# Binder mutations at the surface of the chaperone NapD

The target is the chaperone NapD from unclassified Gammaproteobacteria.

Target sequence: MKEKDNIDICGVLVQVLKNQTKQVENTLNAITGVEVHGLSEDNRFVVTIEQDTKTKIISIIESFNTLSGVVSTALVYQHSEPL

Starting binder: SKKSRKIRRMIKYVLAMIMLINLAVERLMKKLARESKVDEEAIEKLRRRIEELARRIPPKILRIAEEKADDDDEEDIMEVAMKAFEEAIKELLQ

All structures and binding effects described here are predicted by computation, not measured.

## Trial 1

Together, p.Ile11Leu and p.Leu15Lys in binder helix 1 bring a large predicted loss, and the starting design remains the reference. Originally, Ile11 rests against target Ile9 and His79, and Leu15 against target Tyr77. The variant cannot be placed reliably. A charge at position 15 may suit this partly nonpolar patch poorly, but the two effects cannot be separated.

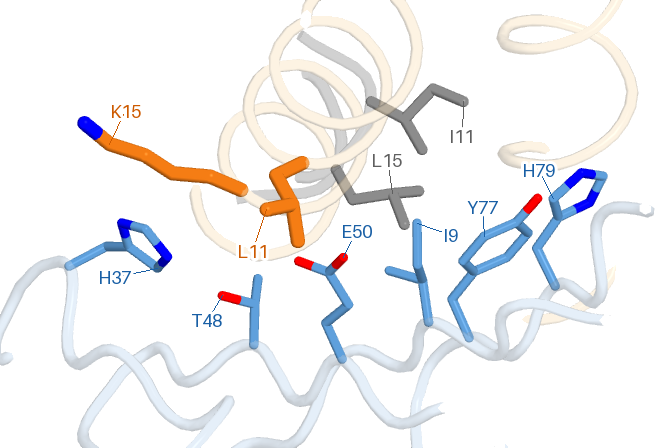
The p.Ile11Leu and p.Leu15Lys sites near target Ile9, Tyr77 and His79, with old side chains gray, new ones orange and target residues blue. The close-ups each come from a single predicted structure, whose polar contacts are dashed; the text follows the consensus of the predictions, so the two can differ.

## Trial 2

With p.Glu51Asp in helix 2 and p.Ala81Met in helix 3, the binder outperforms the reference in silico and replaces it. The shorter Asp51 still packs against target Tyr77 and adds a hydrogen bond to it. Binder Asn22 also bonds to that tyrosine, while Leu15 loses its packing there. Binder position 81 has no steady target contact either way, so the hydrogen bonds are the likelier, though unproven, explanation.

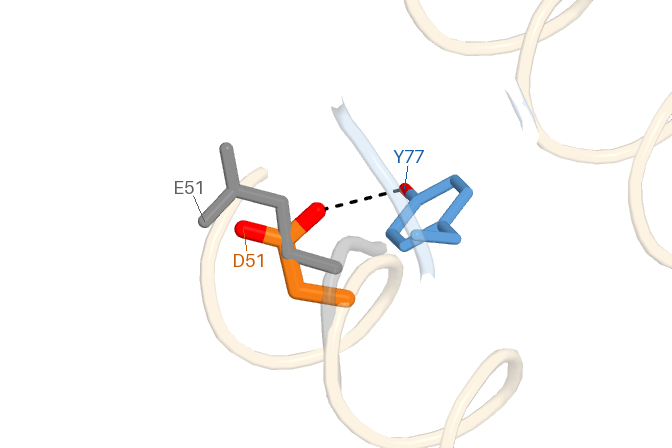
The p.Glu51Asp site with target Tyr77.

## Trial 3

The helix 1 mutation p.Glu26Lys is predicted to be tolerated, with no clear change, and the reference stands. Glu26 forms a salt bridge with target Arg44 but also lies near the negative target Asp42. Lysine engages neither, so the lost attraction and relieved repulsion may roughly cancel.

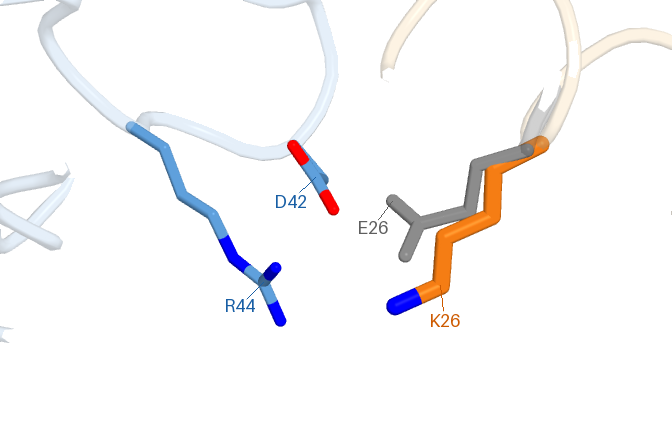
The p.Glu26Lys site with target Asp42 and Arg44.

## Trial 4

Combining p.Arg8Met and p.Ala16Ser in helix 1 with p.Ala54Arg in helix 2 is predicted to be severely damaging. In the reference, Arg8 pairs with target Glu50 and touches Ile7 and Leu83, while Ala16 and Ala54 meet target His37 and Tyr77, respectively. No dependable binding arrangement emerges for the variant. Methionine cannot form the salt bridge, and arginine may crowd the tyrosine.

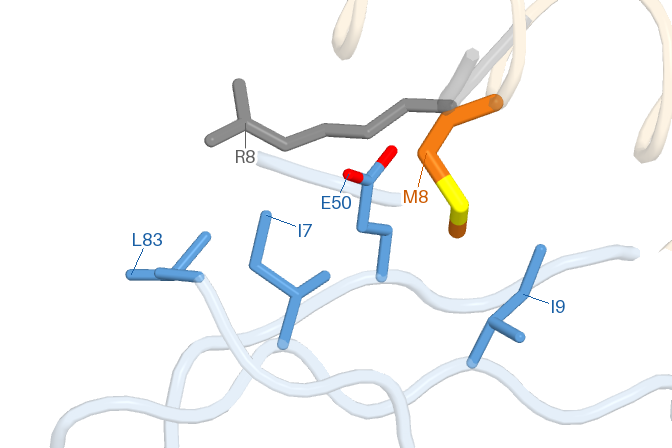
The p.Arg8Met site with target Ile7, Ile9, Glu50 and Leu83.

## Trial 5

A predicted loss follows p.Glu26Met in helix 1 with p.Ile50Leu and p.Ala54Thr in helix 2. Met26 gives up the salt bridge to target Arg44, and Leu50 loses a marginal contact with target Tyr77, which Thr54 still touches. The binder shifts, gaining some contacts but separating its Ile18 and Met19 from Tyr77 and its Ile11 from target Ile9. That displacement may account for the loss.

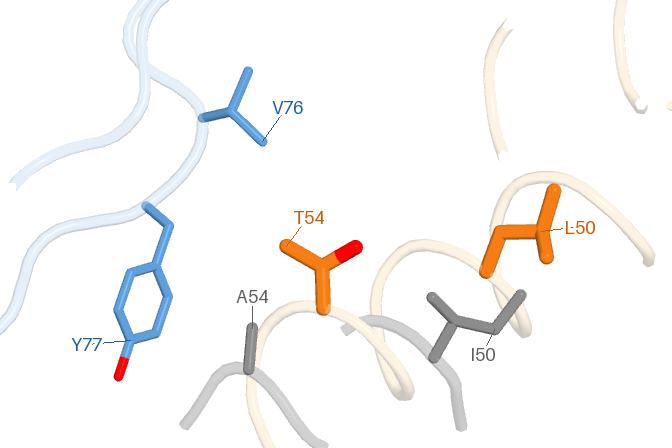
The p.Ala54Thr and p.Ile50Leu sites with target Val76 and Tyr77.

## Trial 6

On its own, p.Leu20Phe in helix 1 is predicted to be advantageous and becomes part of the reference. Leucine packs only against target Val46, whereas phenylalanine also covers His37 and Gly38. Glycine has no side chain, so a broad, flat ring plausibly fits over this part of the target strand.

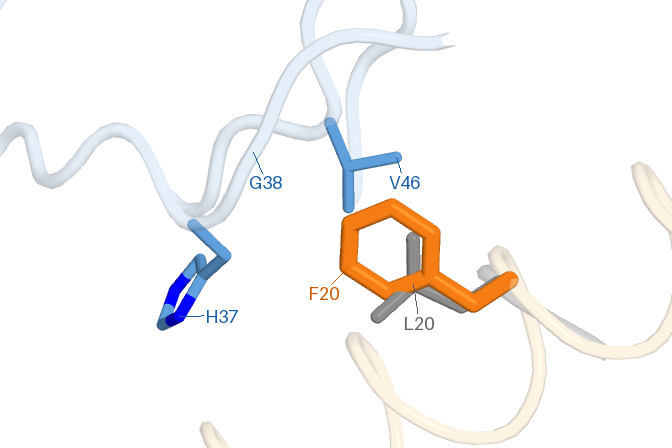
The p.Leu20Phe site with target His37, Gly38 and Val46.

## Trial 7

The variant carrying p.Leu15Phe and p.Asn22Ala in helix 1 and p.Ala54Leu in helix 2 underperforms in silico. Phe15 extends beyond target Tyr77 to Ile9, Cys10, Gln78 and His79. However, Ala22 cannot hydrogen-bond to Tyr77, binder Asp51 loses its bond too, and Leu54 only grazes the ring. The added packing apparently fails to compensate.

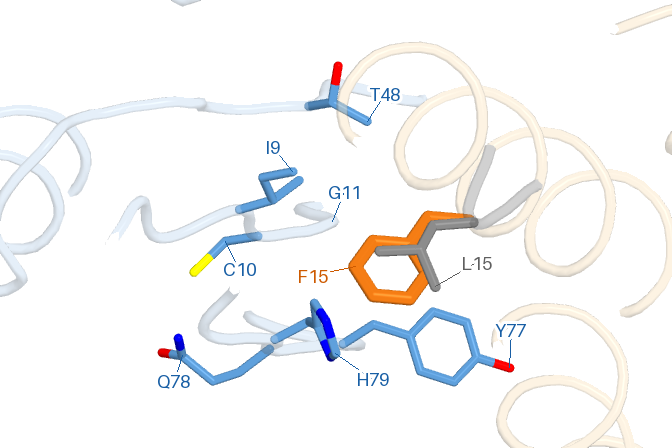
The p.Leu15Phe site with target Ile9, Cys10, Tyr77, Gln78 and His79.

## Trial 8

Introducing p.Ser4Gln in helix 1 with p.Ile57Thr and p.Leu62Ile in helix 2 yields a predicted gain, and all three enter the reference. Position 4 loses a faint contact with target Ile7, and position 57 has no steady partner before or after. Leu62 packs against target Glu81, whereas Ile62 only brushes Glu81 and His79. These contacts do not explain the gain.

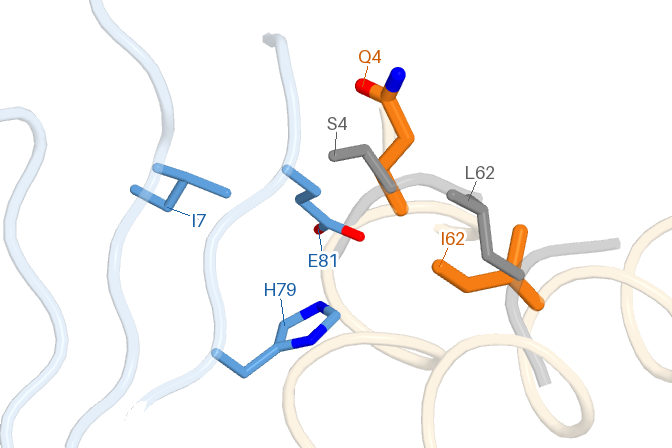
The p.Leu62Ile and p.Ser4Gln sites with target Ile7, His79 and Glu81.

## Trial 9

The single mutation p.Leu15Met in helix 1 is predicted to be damaging. Leucine lightly touches target Ile9, Tyr77 and His79, while methionine packs against all three, plus Cys10 and Gln78. As with phenylalanine, wider contact accompanies a poorer result, perhaps because a longer side chain hinders the helix from settling.

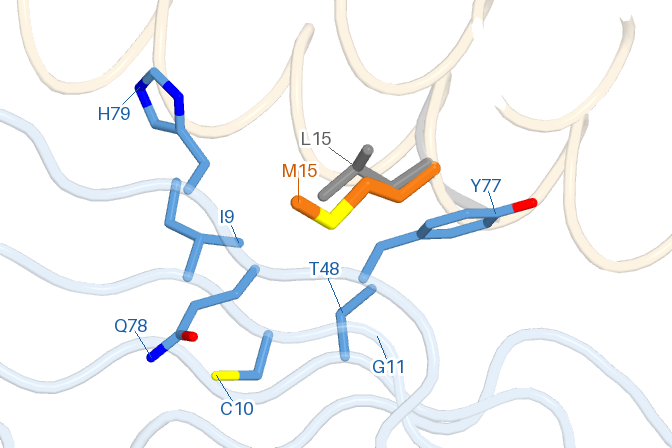
The p.Leu15Met site with target Ile9, Cys10, Tyr77, Gln78 and His79.

## Trial 10

Pairing p.Ile18Gly with p.Leu23Thr, both in helix 1, causes a large predicted loss. Glycine retains little of isoleucine's packing against target Tyr77. Thr23 keeps target Leu13 and adds Ser40 and Arg44, but binder Lys12 loses target Ile9 and its salt bridge to Glu35. Both new residues favor helices less, which may compound the lost packing.

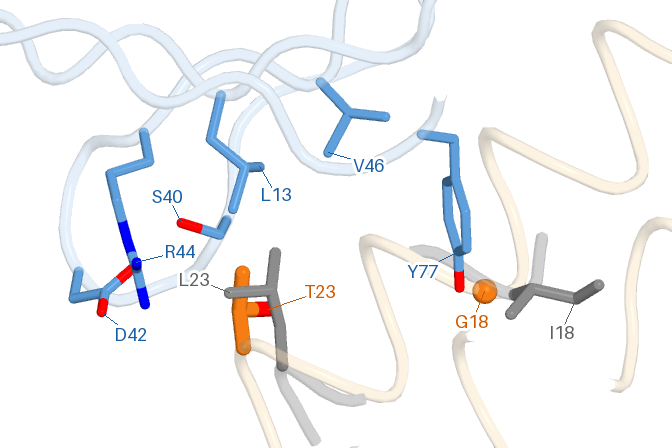
The p.Leu23Thr and p.Ile18Gly sites with target Leu13, Ser40, Arg44 and Tyr77.

## Trial 11

With p.Ile18Val alone in helix 1, the binder underperforms the reference in silico. Valine still meets target Tyr77, and binder Leu15 now packs there too, so no lost partner explains the result. Being one carbon smaller, valine may cover the ring less fully.

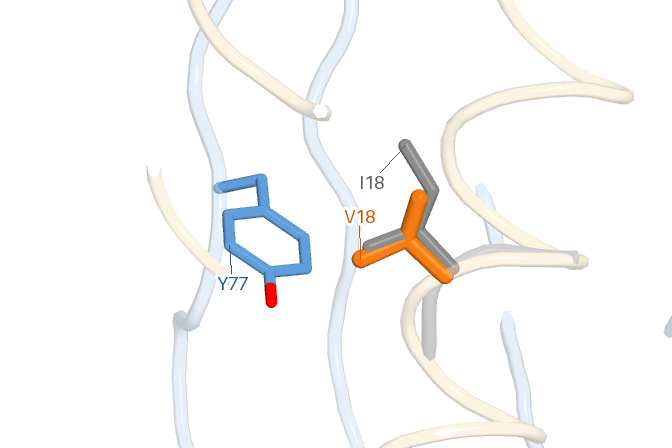
The p.Ile18Val site with target Tyr77.

## Trial 12

The combination of p.Lys12Val in helix 1 and p.Ala54Arg in helix 2 is predicted to be highly damaging. Lys12 normally lies against target Ile9 and Thr48 and bridges Glu35 and Glu50, which short, uncharged valine cannot do. The variant's position on the target is uncertain, as in the earlier trial with Arg54 replacing the alanine beside target Tyr77. Either mutation could be responsible.

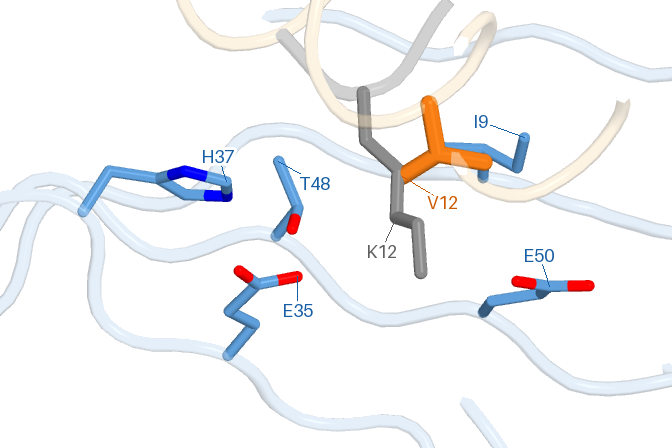
The p.Lys12Val variant laid onto the earlier design's pose, with target Ile9, Glu35, Thr48 and Glu50.

## Trial 13

A large predicted loss accompanies p.Lys12Arg and p.Arg27Met in helix 1 with p.Ala65Val in helix 2. Arg12 preserves lysine's packing and both salt bridges, and position 65 stays without a steady target contact. Met27 touches target Asp42 but forfeits arginine's salt bridge to Glu41. That missing charge pair is a plausible cause, though it is not tested alone.

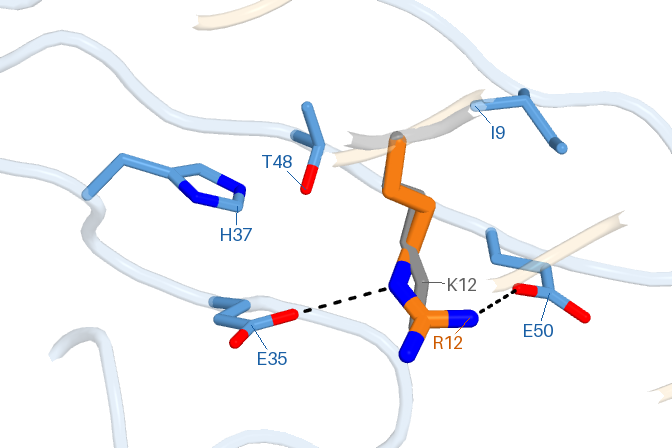
The p.Lys12Arg site with target Ile9, Glu35, Thr48 and Glu50.

## Trial 14

Carrying p.Phe20Tyr and p.Leu23Ile in helix 1 and p.Asp51Glu in helix 2, the binder underperforms heavily in silico. Tyr20 hydrogen-bonds to the target backbone at Gly38 and Leu39 but leaves His37, and Ile23 adds target Ser40 and Arg44 to its Leu13 contact. Binder Glu51, Ile18, Met19 and Asn22 all lose their hold on target Tyr77. New contacts to it from binder Leu15, Ala54 and Arg55 seem an inadequate substitute.

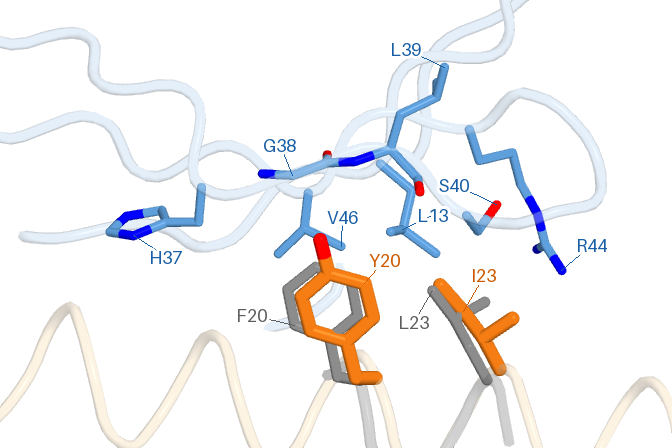
The p.Phe20Tyr and p.Leu23Ile sites with target Leu13, His37, Gly38, Leu39 and Val46.

## Trial 15

In helix 1, p.Arg8Lys plus p.Glu26Met produces a large predicted loss. Lys8 keeps the salt bridge to target Glu50 but loses arginine's packing against Ile7 and Ile9, while Met26 abandons target Arg44. Since losing the Arg44 pairing was tolerated in trial 3, suspicion falls on position 8, where charge alone may be insufficient.

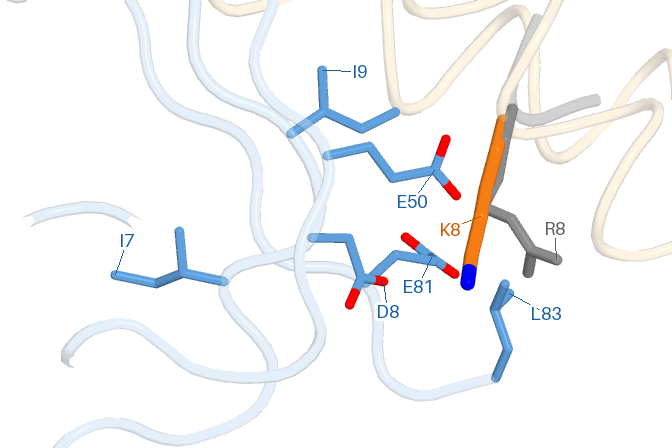
The p.Arg8Lys site with target Ile7, Ile9 and Glu50.

## Trial 16

By itself, p.Phe20Ile in helix 1 is predicted to be damaging. Like the original leucine, isoleucine reaches target Val46 but misses His37 and Gly38. This supports the inference that the ring's shape matters beyond simple hydrophobicity.

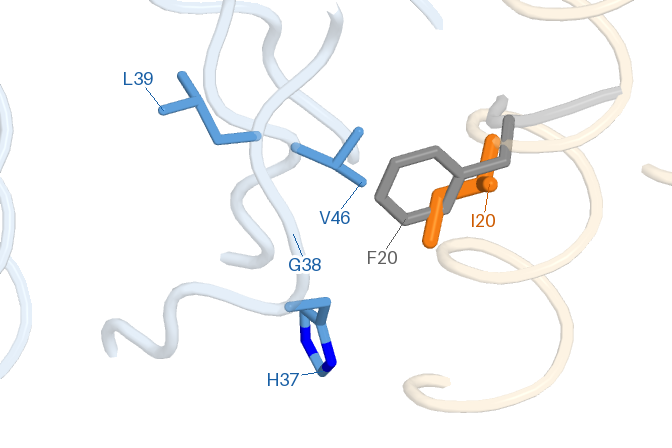
The p.Phe20Ile site with target His37, Gly38 and Val46.

## Trial 17

Mutations p.Tyr13Glu in helix 1 and p.Asp51Arg in helix 2 give a predicted loss. Glu13 lacks tyrosine's contact with target His37, and binder Lys12 loses its bridge to target Glu35. Long Arg51 scarcely touches target Tyr77, and the hydrogen bonds from binder positions 22 and 51 both disappear. Either site could contribute.

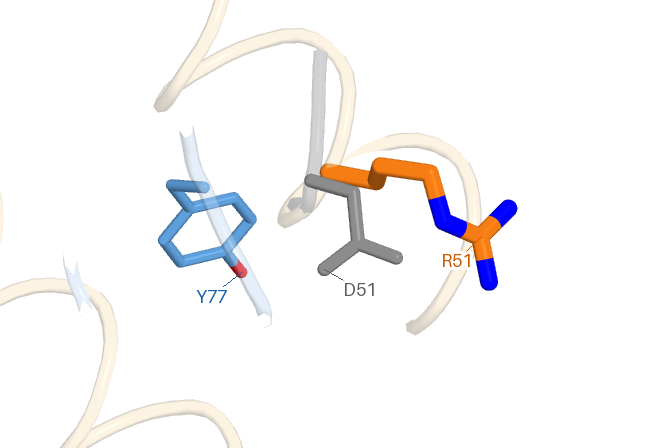
The p.Asp51Arg site with target Tyr77.

## Trial 18

The helix 1 pair p.Arg8Ser and p.Tyr13Lys underperforms by a wide margin in silico. Serine only skims target Ile9 and Glu50, without arginine's salt bridge, and Lys13 leaves target His37. Binder Lys12 again loses target Glu35, suggesting that Tyr13 helps support this neighboring charge pair.

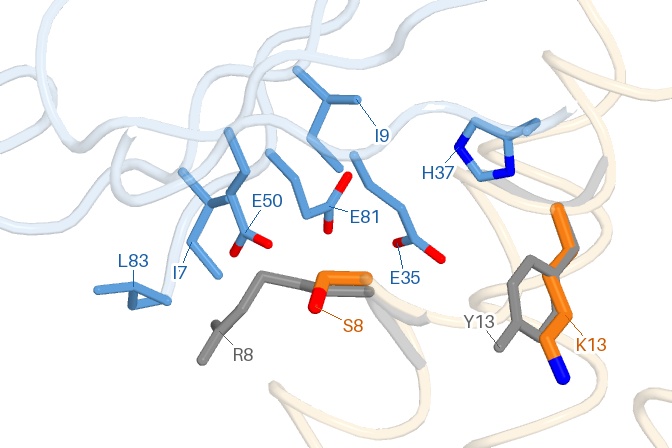
The p.Arg8Ser and p.Tyr13Lys sites with target Ile7, Ile9, Glu35, His37 and Glu50.

## What the predictions favor

The best design is the reference from trial 8, carrying p.Ser4Gln, p.Leu20Phe, p.Glu51Asp, p.Ile57Thr, p.Leu62Ile and p.Ala81Met. It far outperforms the starting binder in silico, with a confidently modelled interface.

Final binder: SKKQRKIRRMIKYVLAMIMFINLAVERLMKKLARESKVDEEAIEKLRRRIDELARRTPPKIIRIAEEKADDDDEEDIMEVMMKAFEEAIKELLQ

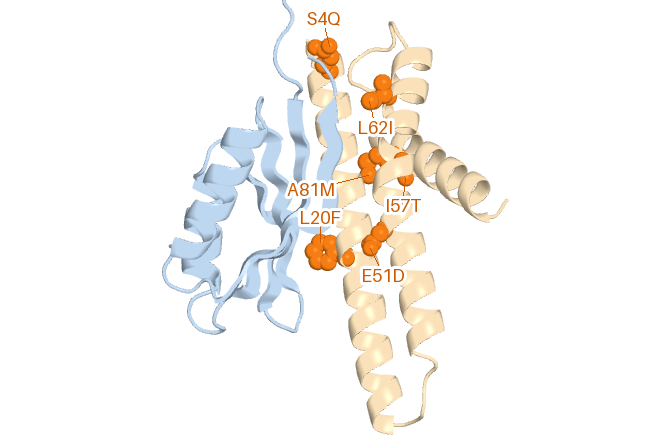
The final complex, with the target pale blue, the binder pale orange and side chains that differ from the start as orange spheres.

The predictions favor a helix laid across NapD's strands with a nonpolar center. Binder Phe20, the only gain isolated to one mutation, covers target His37, Gly38 and Val46. Binder Met19, never varied, spans target Gly11 to Leu13, Val46, Val76 and Tyr77, with binder Ile11 and Leu23 packing on either side.

Target Tyr77 appears best served by binder Ile18, a small Ala54, and hydrogen bonds from the short polar Asn22 and Asp51. The target's acidic residues call for positive partners: Arg8 for Glu50, Lys12 for Glu35 and Glu50, and Arg27 for Glu41. Binder Tyr13 adds an aromatic contact with target His37. Most of these preferences are inferred from combined mutations.

The changes to avoid in the binder are a longer side chain at 15, a smaller one at 18, loss of the ring at 20 and, less certainly, bulk at 54 or replacement of Arg8. Extra contacts alone do not ensure a predicted gain, particularly when the arrangement around target Tyr77 is disturbed.